# Substitutions in a minibinder against a Prevotellaceae DUF3347 domain-containing protein

Target, a DUF3347 domain-containing protein from Prevotellaceae: MKKFLFLIAVCCLTTTATKAQDVLNEIVKTSLSITNDTTLSREVRKAAVFKYDAMSYLRSKVLPPNVLLEQKISADSLNACIKMLNEQAYAMNQYVTLYQKRLSEAKKRNKGMVRSLFKQATIDHKLFNDSDTEITLAYFNRSDYPIQFCLDCDWIKTLAFIRSIDWSKI

Starting minibinder: SEDDEAFVEAFFSLFKGESLEEFRKRLELYKANHADERRSLERYMKSKGFTEEEIEEALDEFDDDHEQYIEIMSEVEEIREKQ

The two are predicted to dock like this:
Amino acid sequence: MKKFLFLIAVCCLTTTATKAQDVLNEIVKTSLSITNDTTLSREVRKAAVFKYDAMSYLRSKVLPPNVLLEQKISADSLNACIKMLNEQAYAMNQYVTLYQKRLSEAKKRNKGMVRSLFKQATIDHKLFNDSDTEITLAYFNRSDYPIQFCLDCDWIKTLAFIRSIDWSKI
Amino acid sequence: SEDDEAFVEAFFSLFKGESLEEFRKRLELYKANHADERRSLERYMKSKGFTEEEIEEALDEFDDDHEQYIEIMSEVEEIREKQ
């Protein structure tokens, strides 16, 4: 419990020590702003909630507080983790953007299959094989959310799969 | 149809790493969860003040999507059985 609270504090400190152009941090900041903006539609805010939680999950798996505090992580190892986080964050954001685009463009009869295909791809391309289904499937089975993806997703591989599909027939 | 064929190809590619038995269990679980997910959607929409007409439309769409998914997965299964 206290280690997760400390993770937030350490992330704040490391953010001030690293450049503010961090892709993951910008997505988290933007998503939190949108989530809290009551002038925006519920659907837009719920999509931002998903992005925030997906990036929080990813960060907790790659740079947990015990790695930052209990192990003397080298600058090179820290930079590699940050690079991996940013590459996954960028891919996640592109995946969500592409999902919304394909869904809006799809014929009404096909929208369900577009949702199912994007959704299923996230569970079949797991990044960590995390057994905590309460966390990883928090949105996956939520029919009341606009984005129903698995949080334990390799966004790079999953994005590549989705892009390989011939969308001209859909 | 042409768009159904595109989905069949996409899902076939997605699931090719599964055994046929694993694929069948996935499909049976999907079918078994329909009623519970449908009730969850209905409860959520009522709690947010959606009209009965809006809820009925959403539930009809949910049912149509469910049926289309089963049809497409059945075609994927047939292809898998022939290989």

All structures were modeled rather than measured, and every effect on binding is a prediction drawn from them.

## L14->R

The L14->R mutant was predicted to bind far less tightly than the reference, the best design so far (initially the starting binder). L14, in binder helix 1, had packed against target Q120, A121 and F161. The mutant could not be docked reliably, probably because this largely nonpolar site suited a long, charged side chain poorly.

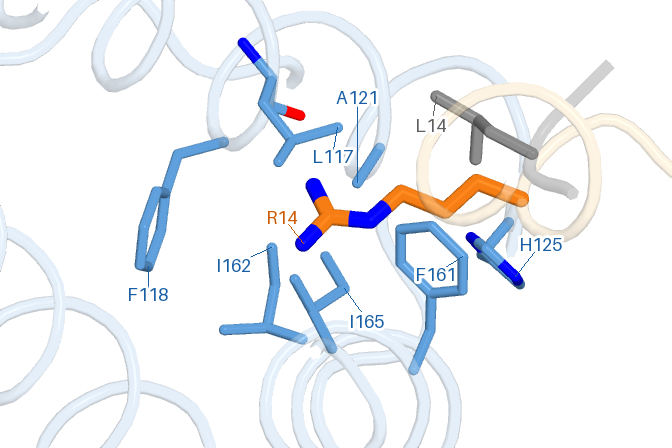
L14->R overlaid on the reference pose near target A121 and F161, with the old side chain gray, the new one orange and target residues blue. Only one of the repeated predictions is pictured each time, with dashes for its possible hydrogen bonds; a bond that most other predictions lack is treated as absent in the text.

## F7->W

The complex with the F7->W mutant was modeled as weaker than the reference. F7, in helix 1, had rested against target N110, M113, V114 and I170. Tryptophan kept these contacts, reached target L117 and hydrogen-bonded to N110. However, the pose shifted, separating binder E2 from target K169 and binder D3 from N110. In this background, fitting the larger ring may have cost more than it gained.

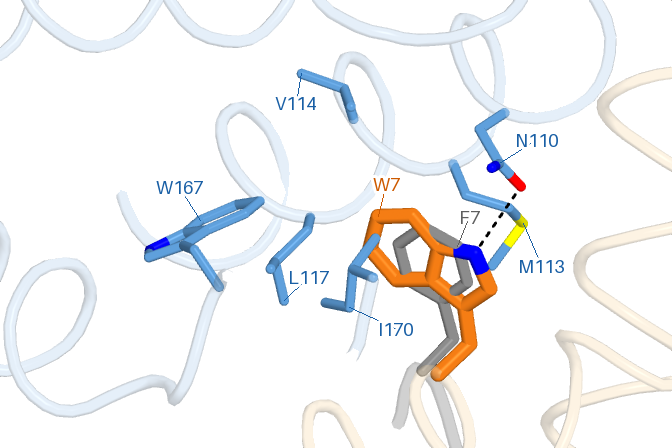
F7->W with target N110, M113, V114, L117, W167 and I170.

## D3->F and K48->Q

The predicted outcome of D3->F with K48->Q was a large loss of binding. In helix 1, D3 had formed a salt bridge with target R109 and a hydrogen bond with N110, whereas F3 only contacted target M113. Binder D4 also lost its bridge to R109. Neither residue at position 48, in helix 2, made a persistent contact, which pointed to position 3 without isolating it.

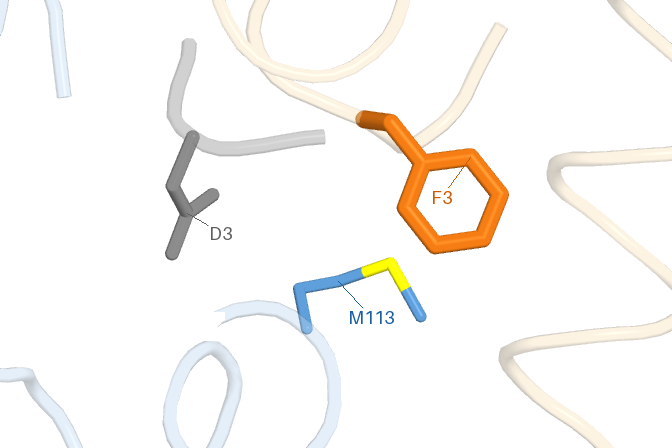
D3->F beside target M113, with the old binder overlaid on the new pose.

## F7->Y and F11->W

Combining F7->Y with F11->W gave a much looser predicted binder. The two helix 1 phenylalanines had covered adjoining target surfaces, with F7 on N110, M113, V114 and I170, and F11 on S116 and L117. No dependable pose emerged. The added hydroxyl, the larger ring or both may have disrupted this packing.

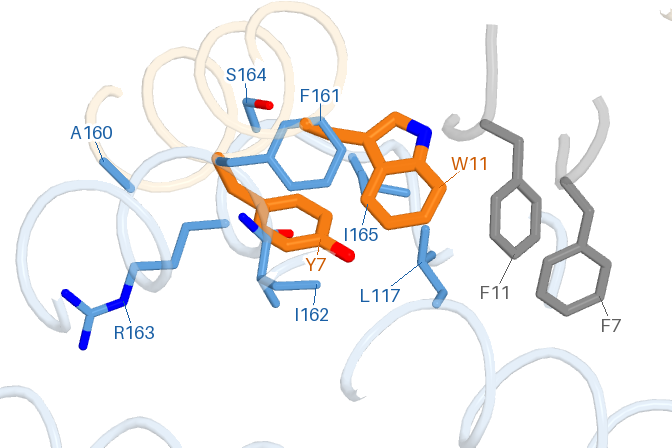
F7->Y and F11->W overlaid on the reference pose near target L117, F161 and I165.

## D3->F and D4->I

The D3->F, D4->I mutant was expected to bind much worse. Both helix 1 aspartates had formed salt bridges with target R109. F3 lay against target N110 without the former hydrogen bond, and I4 had no lasting contact. Removing both negative partners of the arginine was a plausible cause.

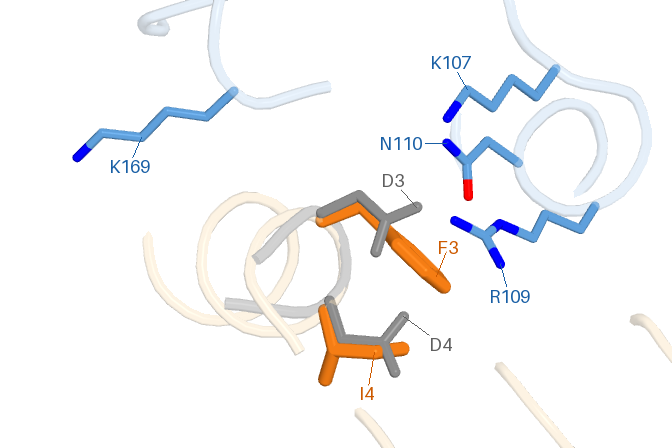
D3->F and D4->I near target K107, R109, N110 and K169.

## E78->K

The E78->K mutant had about the same predicted affinity as the reference. Neither side chain at this helix 3 position engaged the target, consistent with the charge reversal having little effect. The starting binder remained the reference.

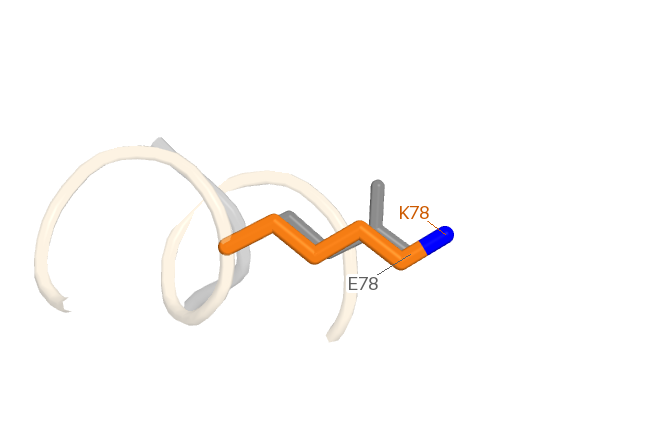
E78->K, with no target residue close enough to be drawn.

## L14->V

The modeled complex was far weaker with L14->V. Valine still reached target Q120 and F161 but lost A121. The pose moved, bringing binder F11 onto target M113 while binder Y69 left it. Together with the arginine mutant, this suggested that the site needed leucine's reach and shape as well as its nonpolar character.

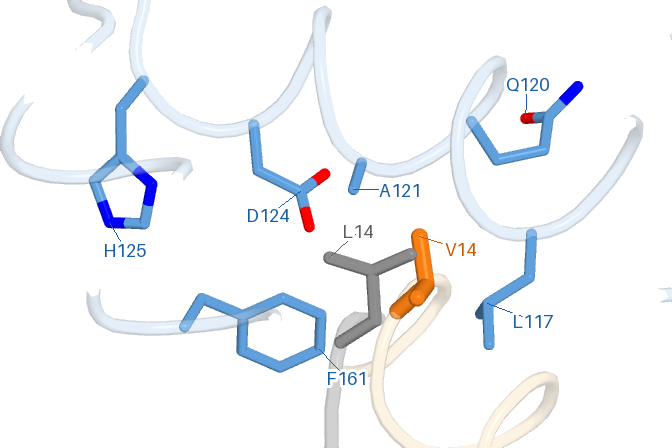
L14->V near target Q120, A121 and F161.

## Q68->L

Q68->L left predicted engagement of the target essentially unchanged. Both glutamine and leucine packed from helix 3 against target M113, and binder F11 gained a contact with the same methionine. Greater hydrophobicity here brought no evident benefit, and the substitution was not kept.

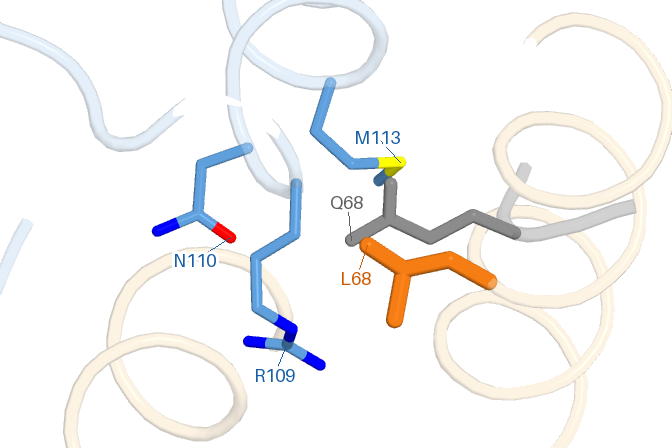
Q68->L with target R109, N110 and M113.

## E2->R and F7->D

With E2->R and F7->D, the binder was computed to be much weaker. In helix 1, E2 had lain against target K169 and F7 against a patch including M113, V114 and I170. The mutant's placement was uncertain. An arginine beside a lysine and a carboxylate on a hydrophobic surface could each have been unfavorable, and their effects were not separated.

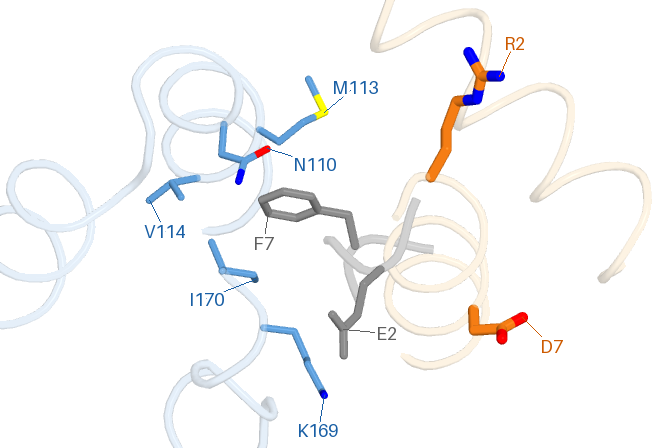
E2->R and F7->D overlaid on the reference pose near target M113, V114, K169 and I170.

## Y44->S

The Y44->S mutant was predicted to bind better and became the reference. Y44, in helix 2, had hydrogen-bonded to target K46 and packed against D144, whereas serine only grazed D144. The contacts did not explain the gain, although a small side chain may have let the helix settle more easily.

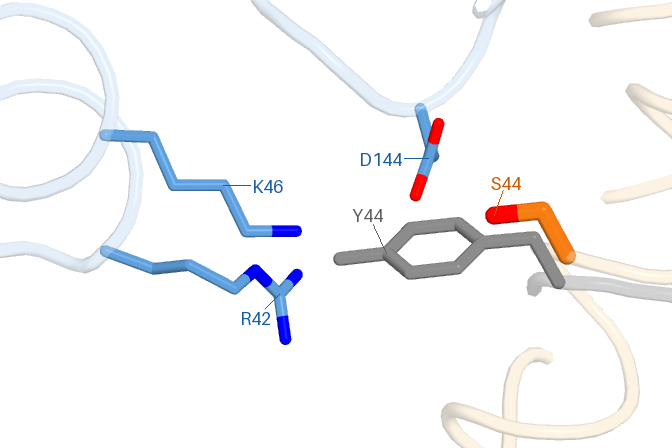
Y44->S near target R42, K46 and D144.

## F11->Y and L14->I

The F11->Y, L14->I mutant had far lower predicted affinity than the new reference. F11 had packed on target S116 and L117, and L14 on Q120, A121 and F161. Although both substitutions were conservative, no reliable binding arrangement was found. Isoleucine branches near the backbone, as valine does, and may have fitted poorly, but the tyrosine hydroxyl could also have been responsible.

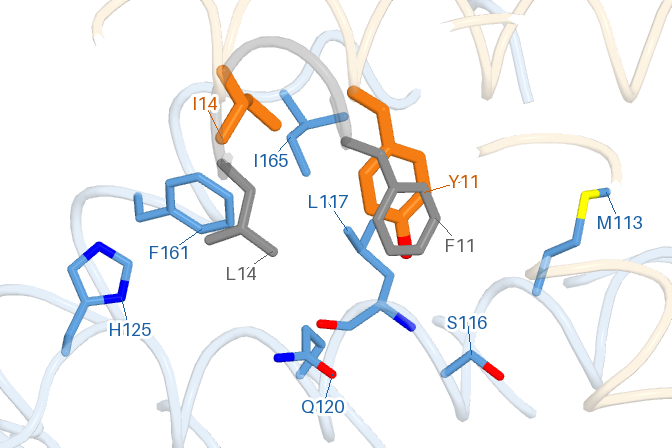
F11->Y and L14->I with target S116, L117, Q120 and F161.

## F7->W and K48->Q

The complex was modeled as tighter with F7->W and K48->Q, and both were carried forward alongside S44. W7 retained the phenylalanine's contacts, added target L117 and W167, and hydrogen-bonded to N110. In the S44 reference, binder K48 had sat near the positively charged target R42 and K46; glutamine removed this likely repulsion and hydrogen-bonded to R42. Binder E9 also gained a salt bridge to target K169, and binder Q68 a hydrogen bond to the R109 backbone.

Since F7->W alone had lowered predicted binding in the starting design, neither substitution could be credited individually.

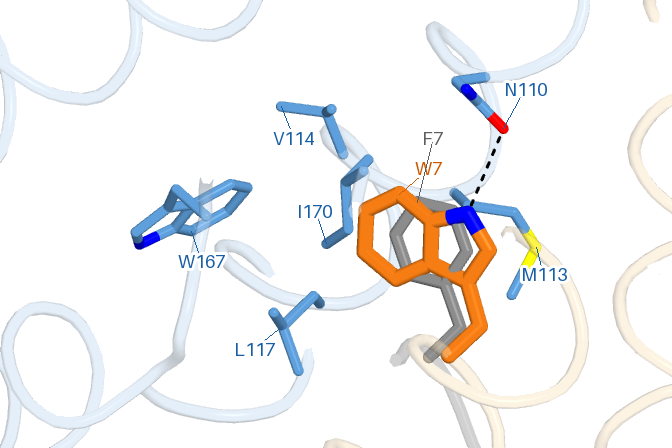
F7->W with target N110, M113, V114, L117, W167 and I170.

## D3->F

The effect of D3->F alone was a large predicted loss. The salt bridge to target R109 and hydrogen bond to N110 gave way to packing on M113. Salt bridges from binder E9 to target K169 and binder R26 to target D124 also disappeared. New hydrogen bonds from binder Q48 evidently did not compensate, supporting a role for D3 as a polar anchor.

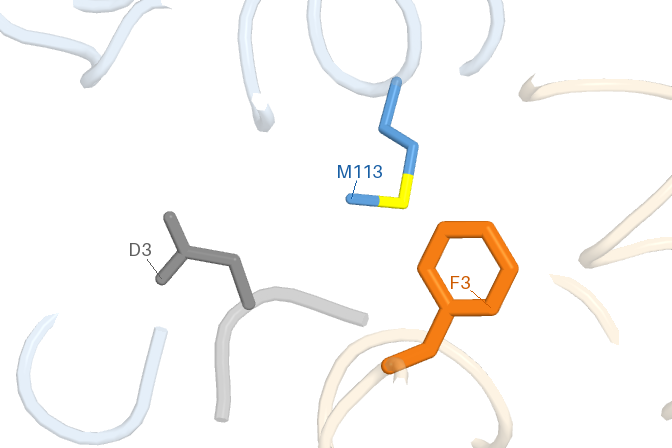
D3->F beside target M113, with the old binder overlaid on the new pose.

## S40->D

S40->D yielded a binder expected to be about as tight as the reference. Neither serine nor aspartate at this helix 2 position contacted the target consistently. A hydrogen bond appeared between binder R26 and target Q120, without clear benefit, and S40 was retained.

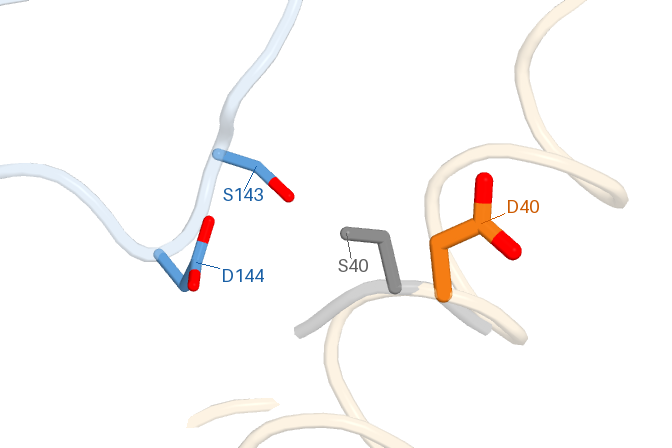
S40->D near target S143 and D144.

## D3->F and S40->D

The D3->F, S40->D mutant was predicted to bind much worse. F3 again exchanged the polar bonds to target R109 and N110 for contact with M113, while D40 stayed unengaged. Binder A6 and E9 lost target I170 and K169, respectively. The two single mutants implicated D3->F as the main cause.

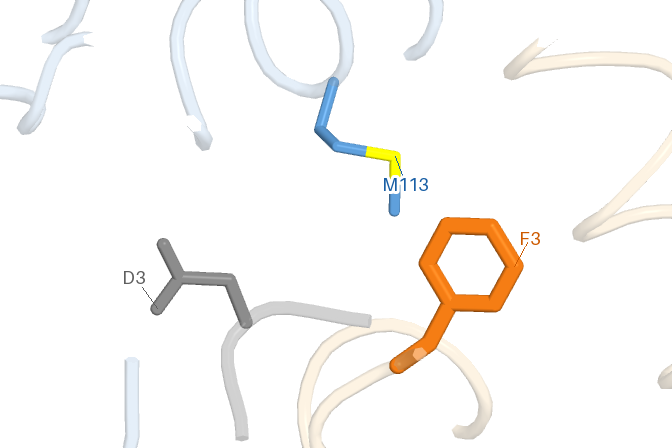
D3->F beside target M113, with the old binder overlaid on the new pose.

## D3->F and A10->I

The D3->F, A10->I mutant had lower computed affinity than the reference. F3 packed against target R109 and I170 but lacked the aspartate's polar bonds. In helix 1, I10 kept alanine's contacts with target L117 and I165 and added I170. The loss was smaller than with D3->F alone, so the extra packing may have partly compensated, though A10->I was not examined by itself.

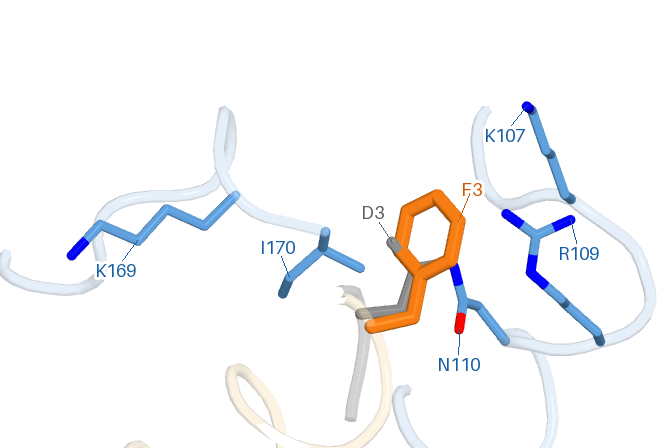
D3->F near target R109, N110 and I170.

## D3->Y

The predicted complex was far less stable with D3->Y. Tyrosine lay against target R109 and I170, but its hydroxyl replaced neither the salt bridge to R109 nor the hydrogen bond to N110. Binder E9 and Q48 also lost their bonds to target K169 and R42. Like phenylalanine, tyrosine seemed a poor stand-in for a compact carboxylate.

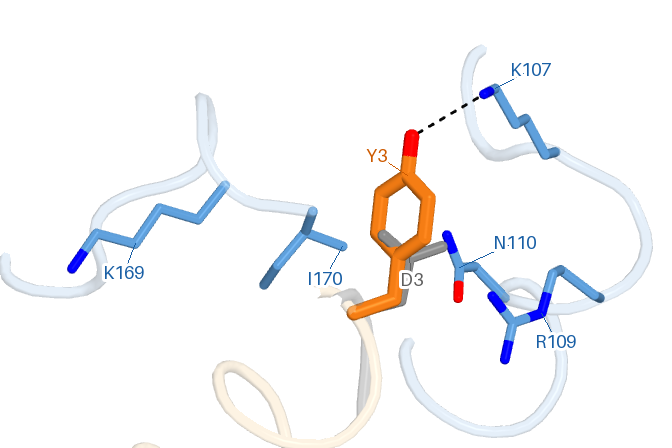
D3->Y near target R109, N110 and I170.

## E18->Y

E18->Y made little difference to predicted binding and was not kept. E18, in the loop after helix 1, had been close to the like-charged target D124. Tyrosine packed against and hydrogen-bonded to that aspartate. However, binder D3 lost packing on target R109 and binder F15 on target Q120, possibly offsetting the local gain.

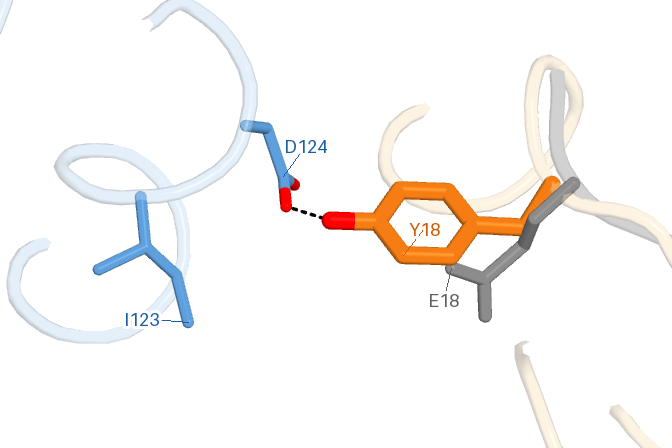
E18->Y with target I123 and D124.

## Best design and target preferences

The best design carried F7->W, Y44->S and K48->Q and was predicted to bind more tightly than the starting binder, with a confidently modeled interface.

Final sequence: SEDDEAWVEAFFSLFKGESLEEFRKRLELYKANHADERRSLERSMKSQGFTEEEIEEALDEFDDDHEQYIEIMSEVEEIREKQ

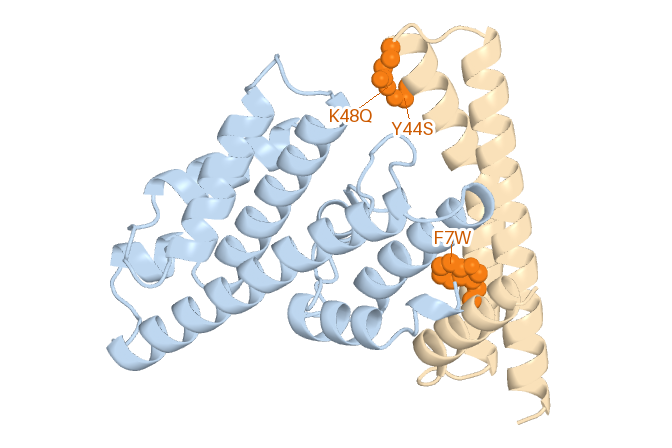
The final complex, with the target pale blue, the binder pale orange and side chains differing from the start as orange spheres.

The predictions favored a hydrophobic face on binder helix 1. An aromatic residue at position 7 covered target M113, V114 and I170, with tryptophan favored only in the company of S44 and Q48. A10 and F11 met target L117, and L14 fitted against target Q120, A121 and F161. Position 14 was best left as leucine, since arginine and valine each caused large predicted losses. Paired substitutions that placed tyrosine or aspartate at 7, or tyrosine or tryptophan at 11, also fared badly.

Around this core, the models favored complementary polar groups. Aspartate at position 3 engaged target R109 and N110, and every mutant with an aromatic residue there was predicted to be weaker. Binder E9, R26 and D65 formed salt bridges with target K169, D124 and R115, respectively, though none was tested by substitution.

On helix 2, the preferred combination was a small serine at 44, hydrogen-bonded to target D144 in the final model, and a neutral glutamine at 48, which avoided positive charge beside target R42 and K46. The substitutions tried at binder positions 18, 40, 68 and 78 were tolerated but offered no predicted advantage.